The target was an amino acid racemase, and the binder was a 74-residue minibinder. All structures and all outcomes described here, whether gains, losses or no change, are computational estimates and not measurements.

Target sequence: MKKIGIIGGLGPEATIDYYRIIIESYREKTKGGFPAIIINSLDMSEFSCMMMKARELDKTTKWLANAVTSLHRAGADFALIASNTPHIMFNEVKALSSIPMLSIVEETCNVADKLGLKKIGLLGTKITMSADFYQKVFSKKDISIVVPSKQEQDYIHKKLVTEIIFNKILEQTHTELLTIIKNMIDRAQIQGVVLGCTELPLILTKDEFGIPFLNTTKIHAESAVRYCLKD

Starting design: SDAEEDAAIELLRRILNRMPYHIPEMQMYLAIYGGDEPDENGNIATEDDRALYEEVLRRYDEVLAEYRARRARR

Modelled complex:
């Protein structure tokens, strides 16, 4: 049975959610067993310092890779990064890793592929919707990622950072987010939505319009349990 | 009441556990897209993006100050 390594603290609430989902999923798949979990909860002040300068992205890759090395030395058999946006550098981190790593993007893509989805909307923070790390992975399965318009991206991001992260869950904001998704269905025929930010499920709590809303946190955490129990 | 105060402190604690991650995430966006030219998909950081980042910084300071003030009264 494999030991689960988690790169956490990006942010702490997301890491707590991963821990809870892993425990619940493990209990369901076993006869009440408990997984071995090692969490490397990273220092957000270090992350913030690196992000203040454009040239520090390579340092962020090394910082994450060192965190994986620490997990390996502590006895982890594989690792996952408990956050969406650091997956921009996932391939670079994995290339430096001494243990297998599970990607939130790859695991979400596997679910989408199994469901037969070919066009999928991506909602998240503005950097997640702007960067290409979802498109690069999904295109390998012939799945198109569709992002909202620039104006819609600005709206989503603003509501994330001014309302949702403050636990301010407004009915008007929920309705407007659903309107954005409906517009994407109408204009691009999306067949599902990726909730590419760990806080989006706080307001987008269930599937709508007859299409799946893929909770990336849940998918990723549950994949860790399946990998843990494999072999 | 004491129960209402404890609930307010717990809410602020959860915000403080979420919000700090979004600061470096926004910094990353500004670092990647902060140049003079859009990327191949038309992404470029705007003055509205920078203003939102500054607003988030101000609100983080306000949440932290409120949390400290409530903790000091307990």
């Amino acid at each position: 049975m494999k030991k689960i390594g988690i790169i956490g603290g990006l942010g702490p609430e997301a890491t707590i959610d991963y821990y809870r989902i892993i425990i619940e999923s493990y209990r369901e798949k076993t006869k009440g067993g408990f997984p071995a979990i090692i969490i490397n909860s990273l220092d957000m002040s270090e992350f913030s310092c690196m992000m203040m300068k454009a040239r520090e992205l390579d340092k962020t890759t090394k910082w994450l890779a060192n965190a994986v090395t620490s997990l390996h030395r502590a006895g982890a058999d594989f690792a996952l990064i408990a956050s969406n946006t650091p997956h921009i550098m996932f391939n670079e981190v994995k290339a430096l890793s001494s243990i297998p790593m599970l990607s939130i993007v790859e695991e979400t893509c596997n679910v989408a592929d199994k469901l037969g989805l070919k066009k999928i909307g991506l909602l998240g923070t503005k950097i997640t919707m702007s960067a290409d790390f979802y498109q690069k992975v999904f295109s390998k399965k012939d799945i198109s990622i569709v992002v909202p318009s620039k104006q819609e991206q600005d709206y989503i991001h603003k509501k994330l950072v001014t309302e949702i992260i403050f636990n301010k869950i407004l009915e008007q904001t929920h309705t407007e987010l659903l309107t954005i998704i409906k517009n994407m269905i109408d204009r691009a025929q999306i067949q599902g939505v990726v909730l590419g930010c760990t806080e989006l499920p706080l307001i987008l709590t269930k599937d709508e319009f007859g299409i799946p809303f893929l909770n990336t946190t849940k998918i990723h955490a549950e994949s860790a349990v399946r990998y843990c129990l494999k072999d | 009441s004491d129960a209402e105060e404890d609930a307010a402190i717990e809410l602020l604690r959860r915000i403080l556990n979420r919000m700090p991650y979004h600061i470096p995430e926004m910094q990353m966006y500004l670092a990647i897209y902060g140049g003079d030219e859009p990327d191949e998909n038309g992404n470029i950081a705007t003055e509205d993006d920078r203003a939102l980042y500054e607003e988030v910084l101000r609100r983080y300071d306000e949440v932290l100050a409120e949390y400290r003030a409530r903790r000091a009264r307990r």

In the starting model, the binder's first helix supplied most of the interface. Near its beginning, Leu11 lay beside target Asn167, while Ile15 and Met19 rested against target Phe166. Further along, Tyr21 reached target Leu10, Gly11 and Met44 and hydrogen-bonded to Ser83. Glu25 hydrogen-bonded to target Thr85 and Thr125, and Tyr29 covered Lys126 and Ile127. In the loop that followed, Asn43 bonded to target Ser130 and Lys150. The second helix added a salt bridge from Asp49 to target Lys126, and contacts from Leu52 and Val56 to Val161.

### Variant 1: positions 11 and 21

The first variant combined leucine 11 to glutamate with tyrosine 21 to glutamine. The modelled interface improved, and both mutations entered the working design. Glu11 only grazed target Phe166 and Asn167. Gln21 gave up Met44, Phe47 and the bond to Ser83, but kept Leu10 and Gly11 and gained hydrogen bonds to the Gly11 backbone, Thr198 and Glu199. A polar side chain probably suited these polar neighbors, although the two contributions could not be separated.

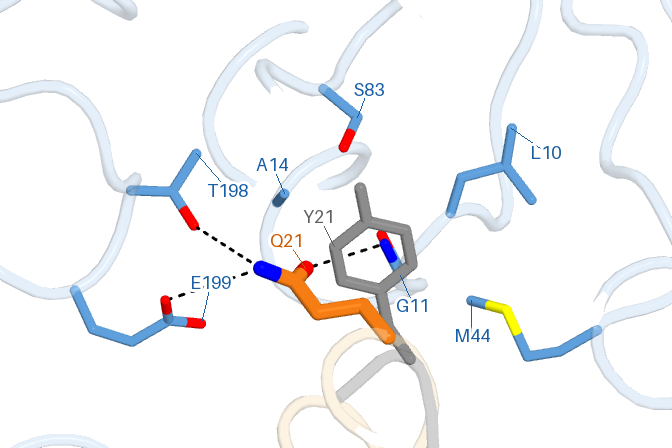
Close-up of tyrosine 21 to glutamine near target Leu10, Gly11, Ser83, Thr198 and Glu199, with the old side chain gray, the new one orange and the target's residues blue. Throughout, dashed lines are the polar contacts of just the one model drawn; the description keeps to bonds found in a majority of the models.

### Variant 2: positions 19 and 31

Methionine 19 to histidine was paired with alanine 31 to serine, both on the first helix. This pair was computed to be strongly unfavorable, and the working design stood. Met19 had rested against target Ile165 and Phe166, and Ala31 against Ala54; the variant could not be placed reliably on the target. Replacing a greasy side chain with a more polar one beside Phe166 may have contributed, but neither mutation was isolated.

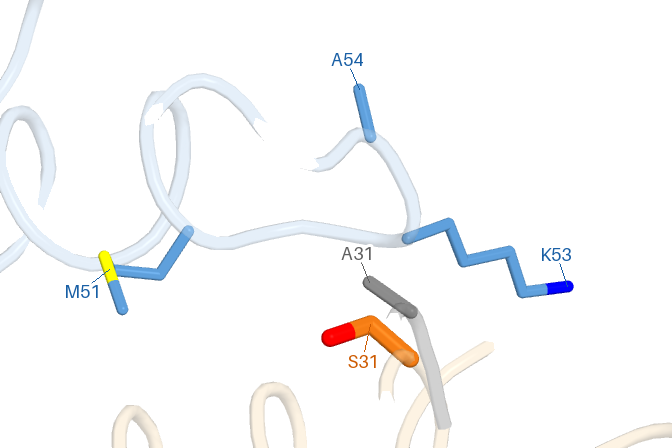
Close-up of alanine 31 to serine near target Met51, Lys53 and Ala54.

### Variant 3: positions 26 and 59

Here methionine 26 to tyrosine, on the first helix, accompanied arginine 59 to leucine, on the second. The modelled interface deteriorated sharply, so neither change was kept. Tyr26 held target His157 and added Thr125 and Val161. Leu59 still touched Phe166 but lost the arginine's hydrogen bond to the Thr162 backbone. Contacts made by Arg14, Asn17 and Arg18 also disappeared. These mixed changes do not account for the size of the decline.

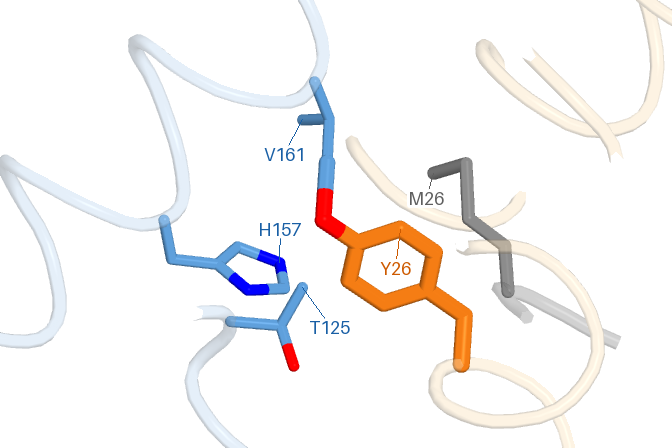
Close-up of methionine 26 to tyrosine near target Thr125, His157 and Val161.

### Variant 4: positions 15 and 25

The next variant carried isoleucine 15 to valine and glutamate 25 to lysine. It was computed to be far less favorable than the working design, which remained in place. Val15 preserved the contact with target Phe166. Lys25, by contrast, lost the hydrogen bonds to target Thr85 and Thr125 and only skimmed its neighbors. The reversed charge at position 25 is the likelier cause, though the valine was not tested alone.

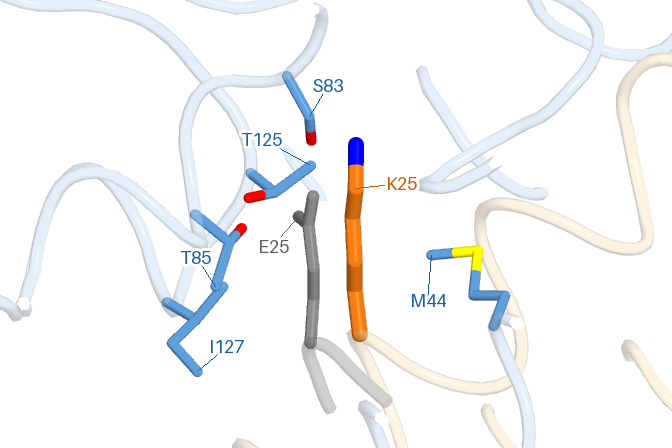
Close-up of glutamate 25 to lysine near target Met44, Ser83, Thr85, Thr125 and Ile127.

### Variant 5: tyrosine 29 to proline

Tyrosine 29 to proline was tested alone, within the first helix. The modelled interface deteriorated severely, and the tyrosine was retained. Tyr29 had lain across target Lys126, Ile127 and Ser130, whereas the proline variant gave no dependable placement. Proline disrupts helices and also removes the aromatic ring, so either effect could have been responsible.

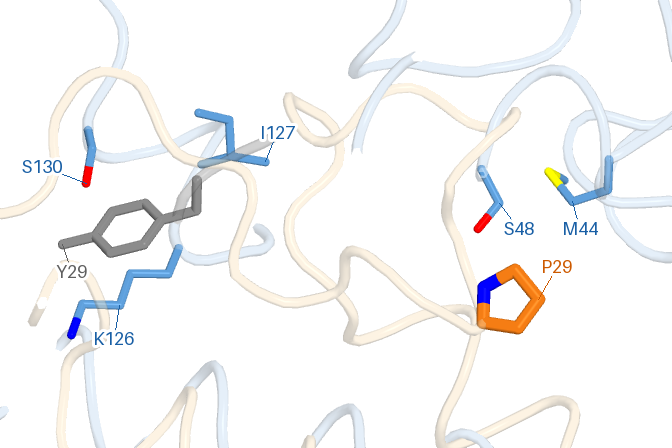
Close-up of tyrosine 29 to proline, with the variant laid onto the earlier design's pose, near target Lys126, Ile127 and Ser130.

### Variant 6: positions 33 and 43

Two glutamines were introduced together: tyrosine 33 to glutamine at the end of the first helix and asparagine 43 to glutamine in the loop. The result was computed to be strongly unfavorable, and the working design was unchanged. Tyr33 had hydrogen-bonded to the target's Ser130 backbone; Gln33 had no lasting contact. Asn43 had bonded to Ser130 and Lys150, but Gln43 merely touched Ser130. The loss of this shared polar anchor plausibly explains the decline, without showing which residue mattered more.

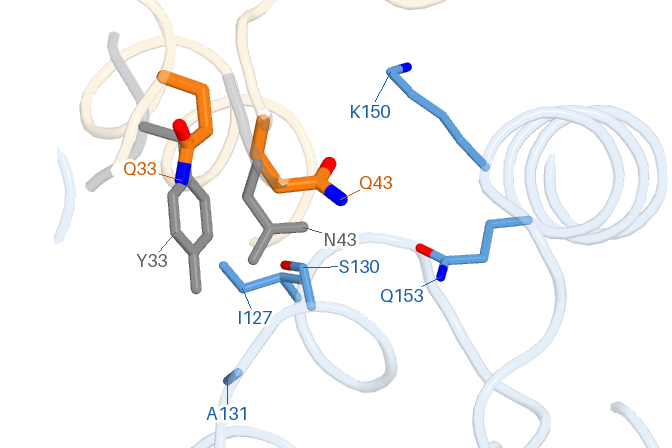
Close-up of tyrosine 33 to glutamine and asparagine 43 to glutamine near target Ser130 and Lys150.

### Variant 7: positions 14 and 42

Arginine 14 to lysine, on the first helix, was combined with glycine 42 to alanine, in the loop. Again the modelled interface deteriorated greatly, and both original residues stayed. Arg14 had rested against target Glu13, and Gly42 had scarcely met Lys150; the variant had no trustworthy placement. Lysine keeps arginine's positive charge, so charge loss cannot be the reason, and the contacts offer no other.

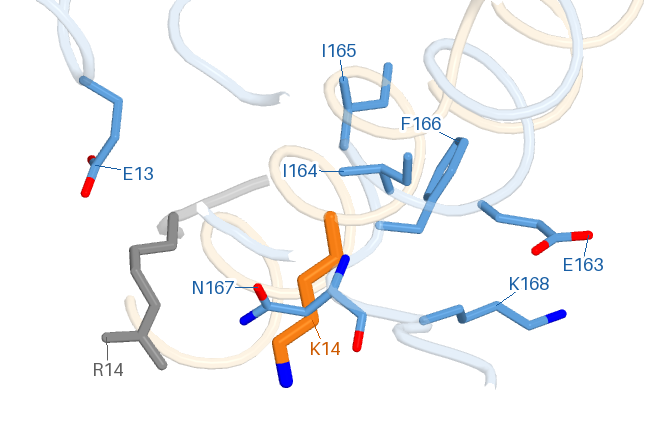
Close-up of arginine 14 to lysine, with the variant laid onto the earlier design's pose, near target Glu13, Ile165 and Phe166.

### Variant 8: positions 19 and 28

Methionine 19 to serine and methionine 28 to glutamate altered two greasy positions of the first helix. The pair was computed to be highly unfavorable and was not carried forward. Met19 had covered target Ile165 and Phe166, and Met28 had covered Met51, Thr85 and Ile127. No reliable placement was obtained for the variant. A small polar group at one site and a negative charge at the other probably suited these surfaces poorly, but their effects remained entangled.

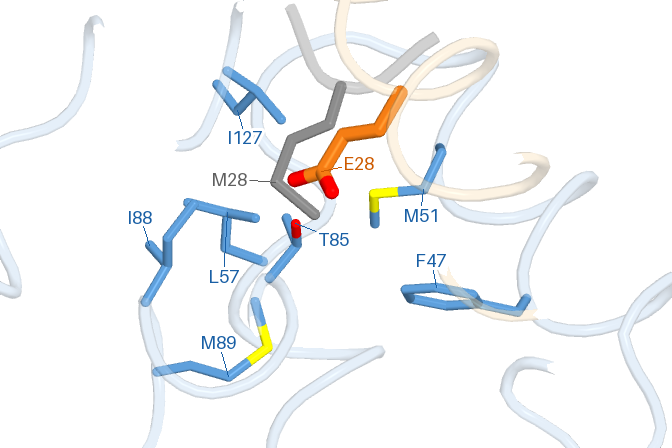
Close-up of methionine 28 to glutamate, with the variant laid onto the earlier design's pose, near target Met51, Thr85 and Ile127.

### Variant 9: tyrosine 29 to phenylalanine

Tyrosine 29 to phenylalanine removed only a hydroxyl group. The modelled interface was essentially unchanged, and the working design kept its tyrosine. Phe29 touched the same target residues, Lys126, Ile127 and Ser130, while Pro20 lost its contact with Met44. Since the hydroxyl had made no hydrogen bond to the target, the ring probably supplied most of what this position offered.

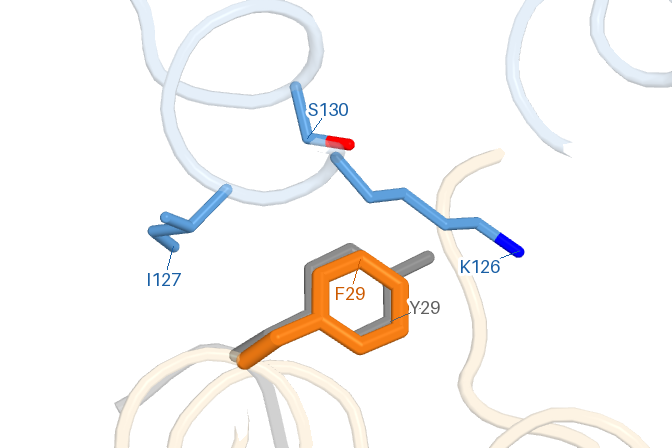
Close-up of tyrosine 29 to phenylalanine near target Lys126, Ile127 and Ser130.

### Variant 10: positions 11 and 27

Glutamate 11 to glutamine was joined with glutamine 27 to asparagine. The modelled interface deteriorated, less drastically than in the worst cases, and neither mutation was adopted. Gln11 grazed target Asn167 but no longer Phe166. Asn27 kept Met51 and Met52 and exchanged the bond to Ser48 for one to that residue's backbone. The lost negative charge at 11 and the shorter side chain at 27 are both possible causes.

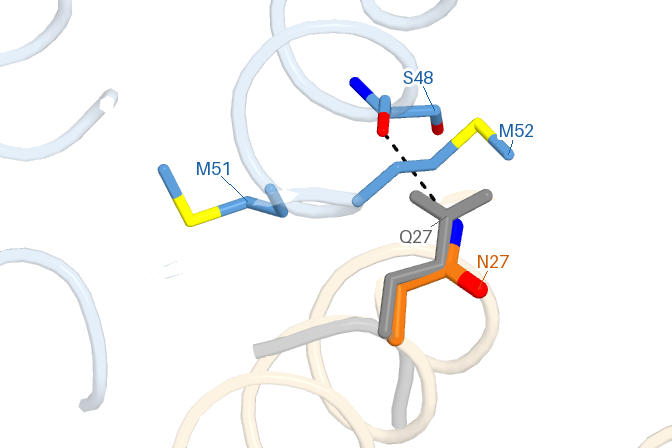
Close-up of glutamine 27 to asparagine near target Ser48, Met51 and Met52.

### Variant 11: alanine 31 to valine

Alanine 31 to valine enlarged a small side chain on the first helix. It was computed to be neutral, and alanine remained in the working design. Val31 exchanged the contact with target Ala54 for faint ones with Met51 and Arg55. Elsewhere, Met26 lost His157 and Gln27 lost its bond to Ser48. The added bulk apparently found little new surface to cover.

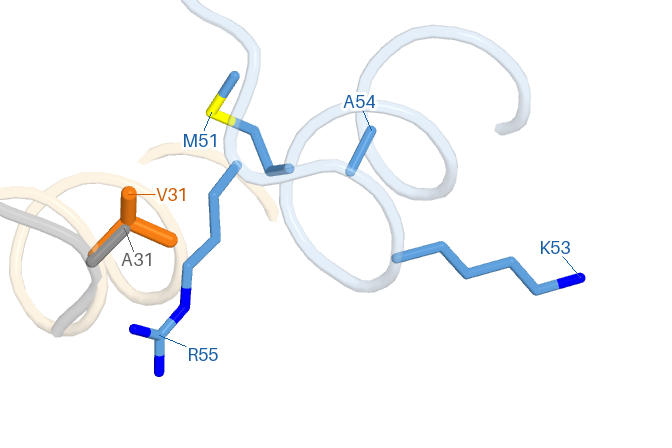
Close-up of alanine 31 to valine near target Met51, Ala54 and Arg55.

### Variant 12: asparagine 41 to aspartate

Asparagine 41 to aspartate placed a negative charge in the loop. The computed change was negligible, and the asparagine stayed. Before and after, residue 41 hydrogen-bonded to target Lys150 through the binder's own backbone. A side-chain swap could therefore leave that bond intact, which fits the result.

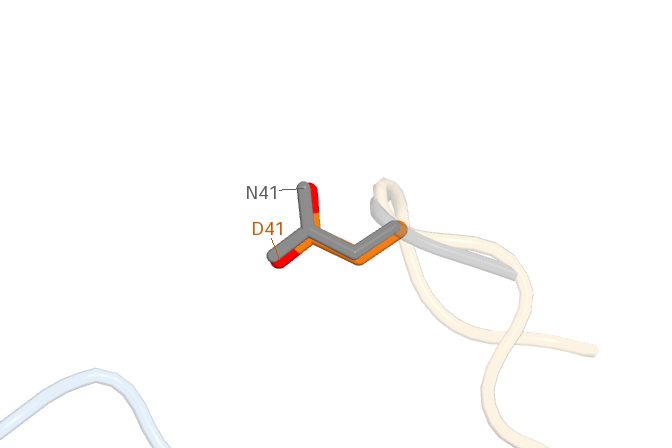
Close-up of asparagine 41 to aspartate, where no target residue is close enough to be drawn.

### Variant 13: methionine 28 to glutamine

Methionine 28 to glutamine made the side chain polar but not charged. The modelled interface held level, and methionine was retained. Gln28 kept target Met51 and Ile127 but lost Thr85. Glu11 gained a hydrogen bond to Asn167, while Arg59 lost its bond to the Thr162 backbone. Glutamine is similar in length to methionine, which may explain why it was tolerated.

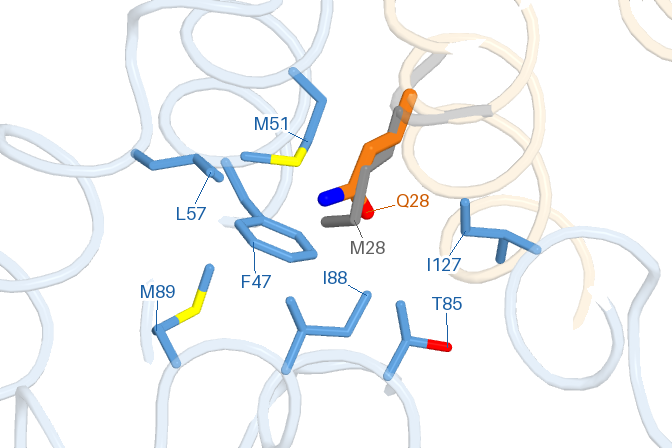
Close-up of methionine 28 to glutamine near target Met51, Thr85 and Ile127.

### Variant 14: proline 20 to threonine

Proline 20 to threonine was a single mutation within the first helix. The modelled interface improved, and threonine joined the working design. Pro20 had rested against target Met44; Thr20 made only faint contact with Met44 and Pro12. Asn17, Arg18 and Met19 each lost a contact, so the contacts do not explain the gain. Threonine may simply fit a helix better than proline.

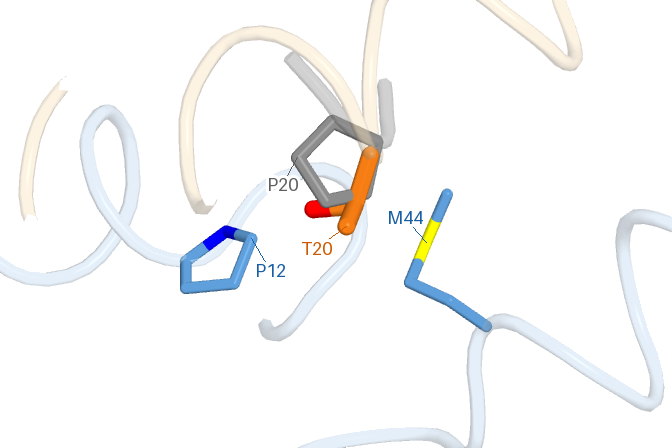
Close-up of proline 20 to threonine near target Pro12 and Met44.

### Variant 15: alanine 31 to glutamate

Alanine 31 to glutamate brought a long, charged side chain to the first helix. It was computed to be about as favorable as the working design, which was left unaltered. Ala31 had no lasting contact in the current model, and Glu31 reached target Met52. One contact between a charged group and a greasy residue would be expected to add little.

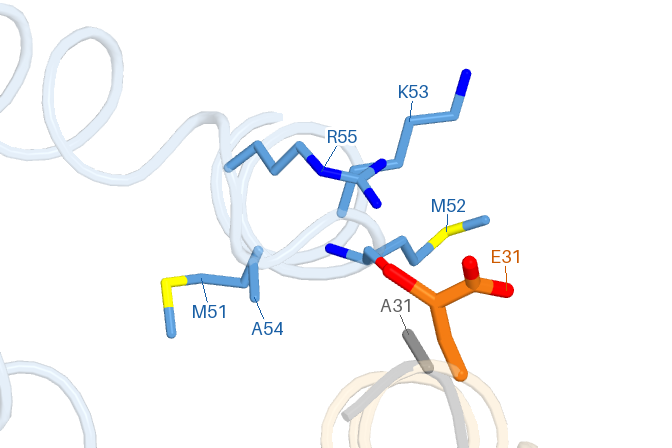
Close-up of alanine 31 to glutamate near target Met51, Met52 and Arg55.

### Variant 16: positions 21 and 29

Glutamine 21 to tyrosine restored the starting residue, alongside tyrosine 29 to phenylalanine. The modelled interface neither improved nor deteriorated appreciably, so the working design was kept. Tyr21 retained target Leu10 and Gly11, regained Met44 and bonded to Ser83 and Thr85. Phe29 preserved Lys126 and Ile127, but the loop lost Asn41's bond to Lys150 and Asn43's to Ser130. Tyrosine and glutamine can both make polar contacts, which may be why either served at 21.

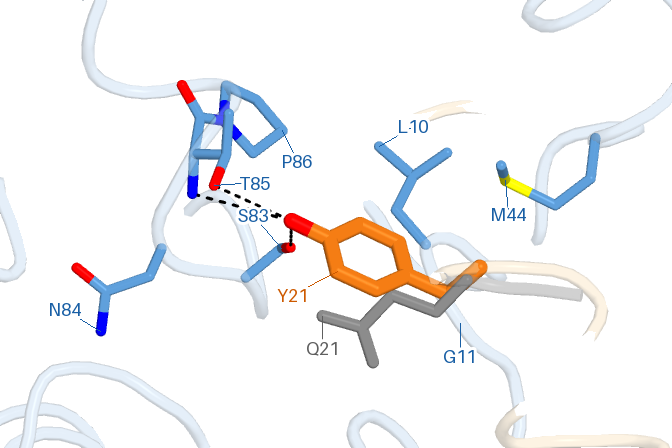
Close-up of glutamine 21 to tyrosine near target Leu10, Gly11, Met44, Ser83 and Thr85.

### The final design and its lessons

The best design overall was the one reached at variant 14, carrying Glu11, Thr20 and Gln21. Its modelled interface was far more favorable than that of the starting design.

Final design: SDAEEDAAIEELRRILNRMTQHIPEMQMYLAIYGGDEPDENGNIATEDDRALYEEVLRRYDEVLAEYRARRARR

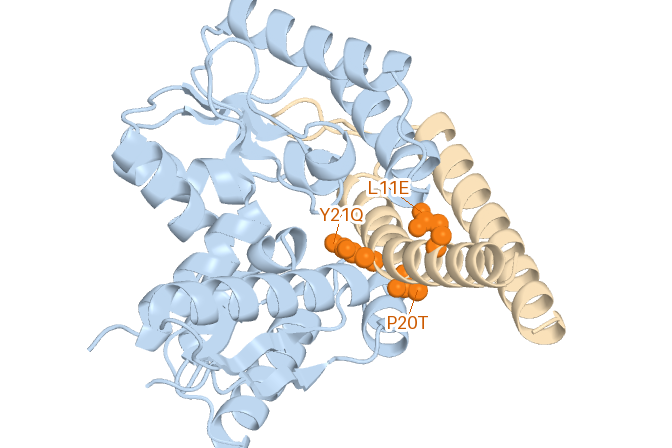
The whole final complex, with the target pale blue, the binder pale orange and the side chains that differ from the start as orange spheres.

For this target, the predictions favored a first helix with a greasy face. Met19 belonged against target Phe166: both polar replacements failed badly, though always with a second mutation. Position 28, over Met51 and Ile127, accepted methionine or uncharged glutamine; glutamate failed, but only alongside a change at 19. Position 29 called for an aromatic ring over Lys126 and Ile127, with or without a hydroxyl, and not proline.

Polar anchors mattered as well. The predictions favored glutamate at 25, facing Thr85 and Thr125, over lysine, and Tyr33 with Asn43 at Ser130 over a pair of glutamines. Both results came from paired mutations. Glutamate at 11 was likewise supported only by pairs, while position 21 accepted glutamine or tyrosine. Threonine was favored over proline at 20 on its own evidence.

Position 31 tolerated valine and glutamate, and position 41 tolerated aspartate, so neither seemed a promising place to seek large gains. The paired changes at 14 and 42, and at 26 and 59, are best avoided in combination; which member did the harm remains unknown.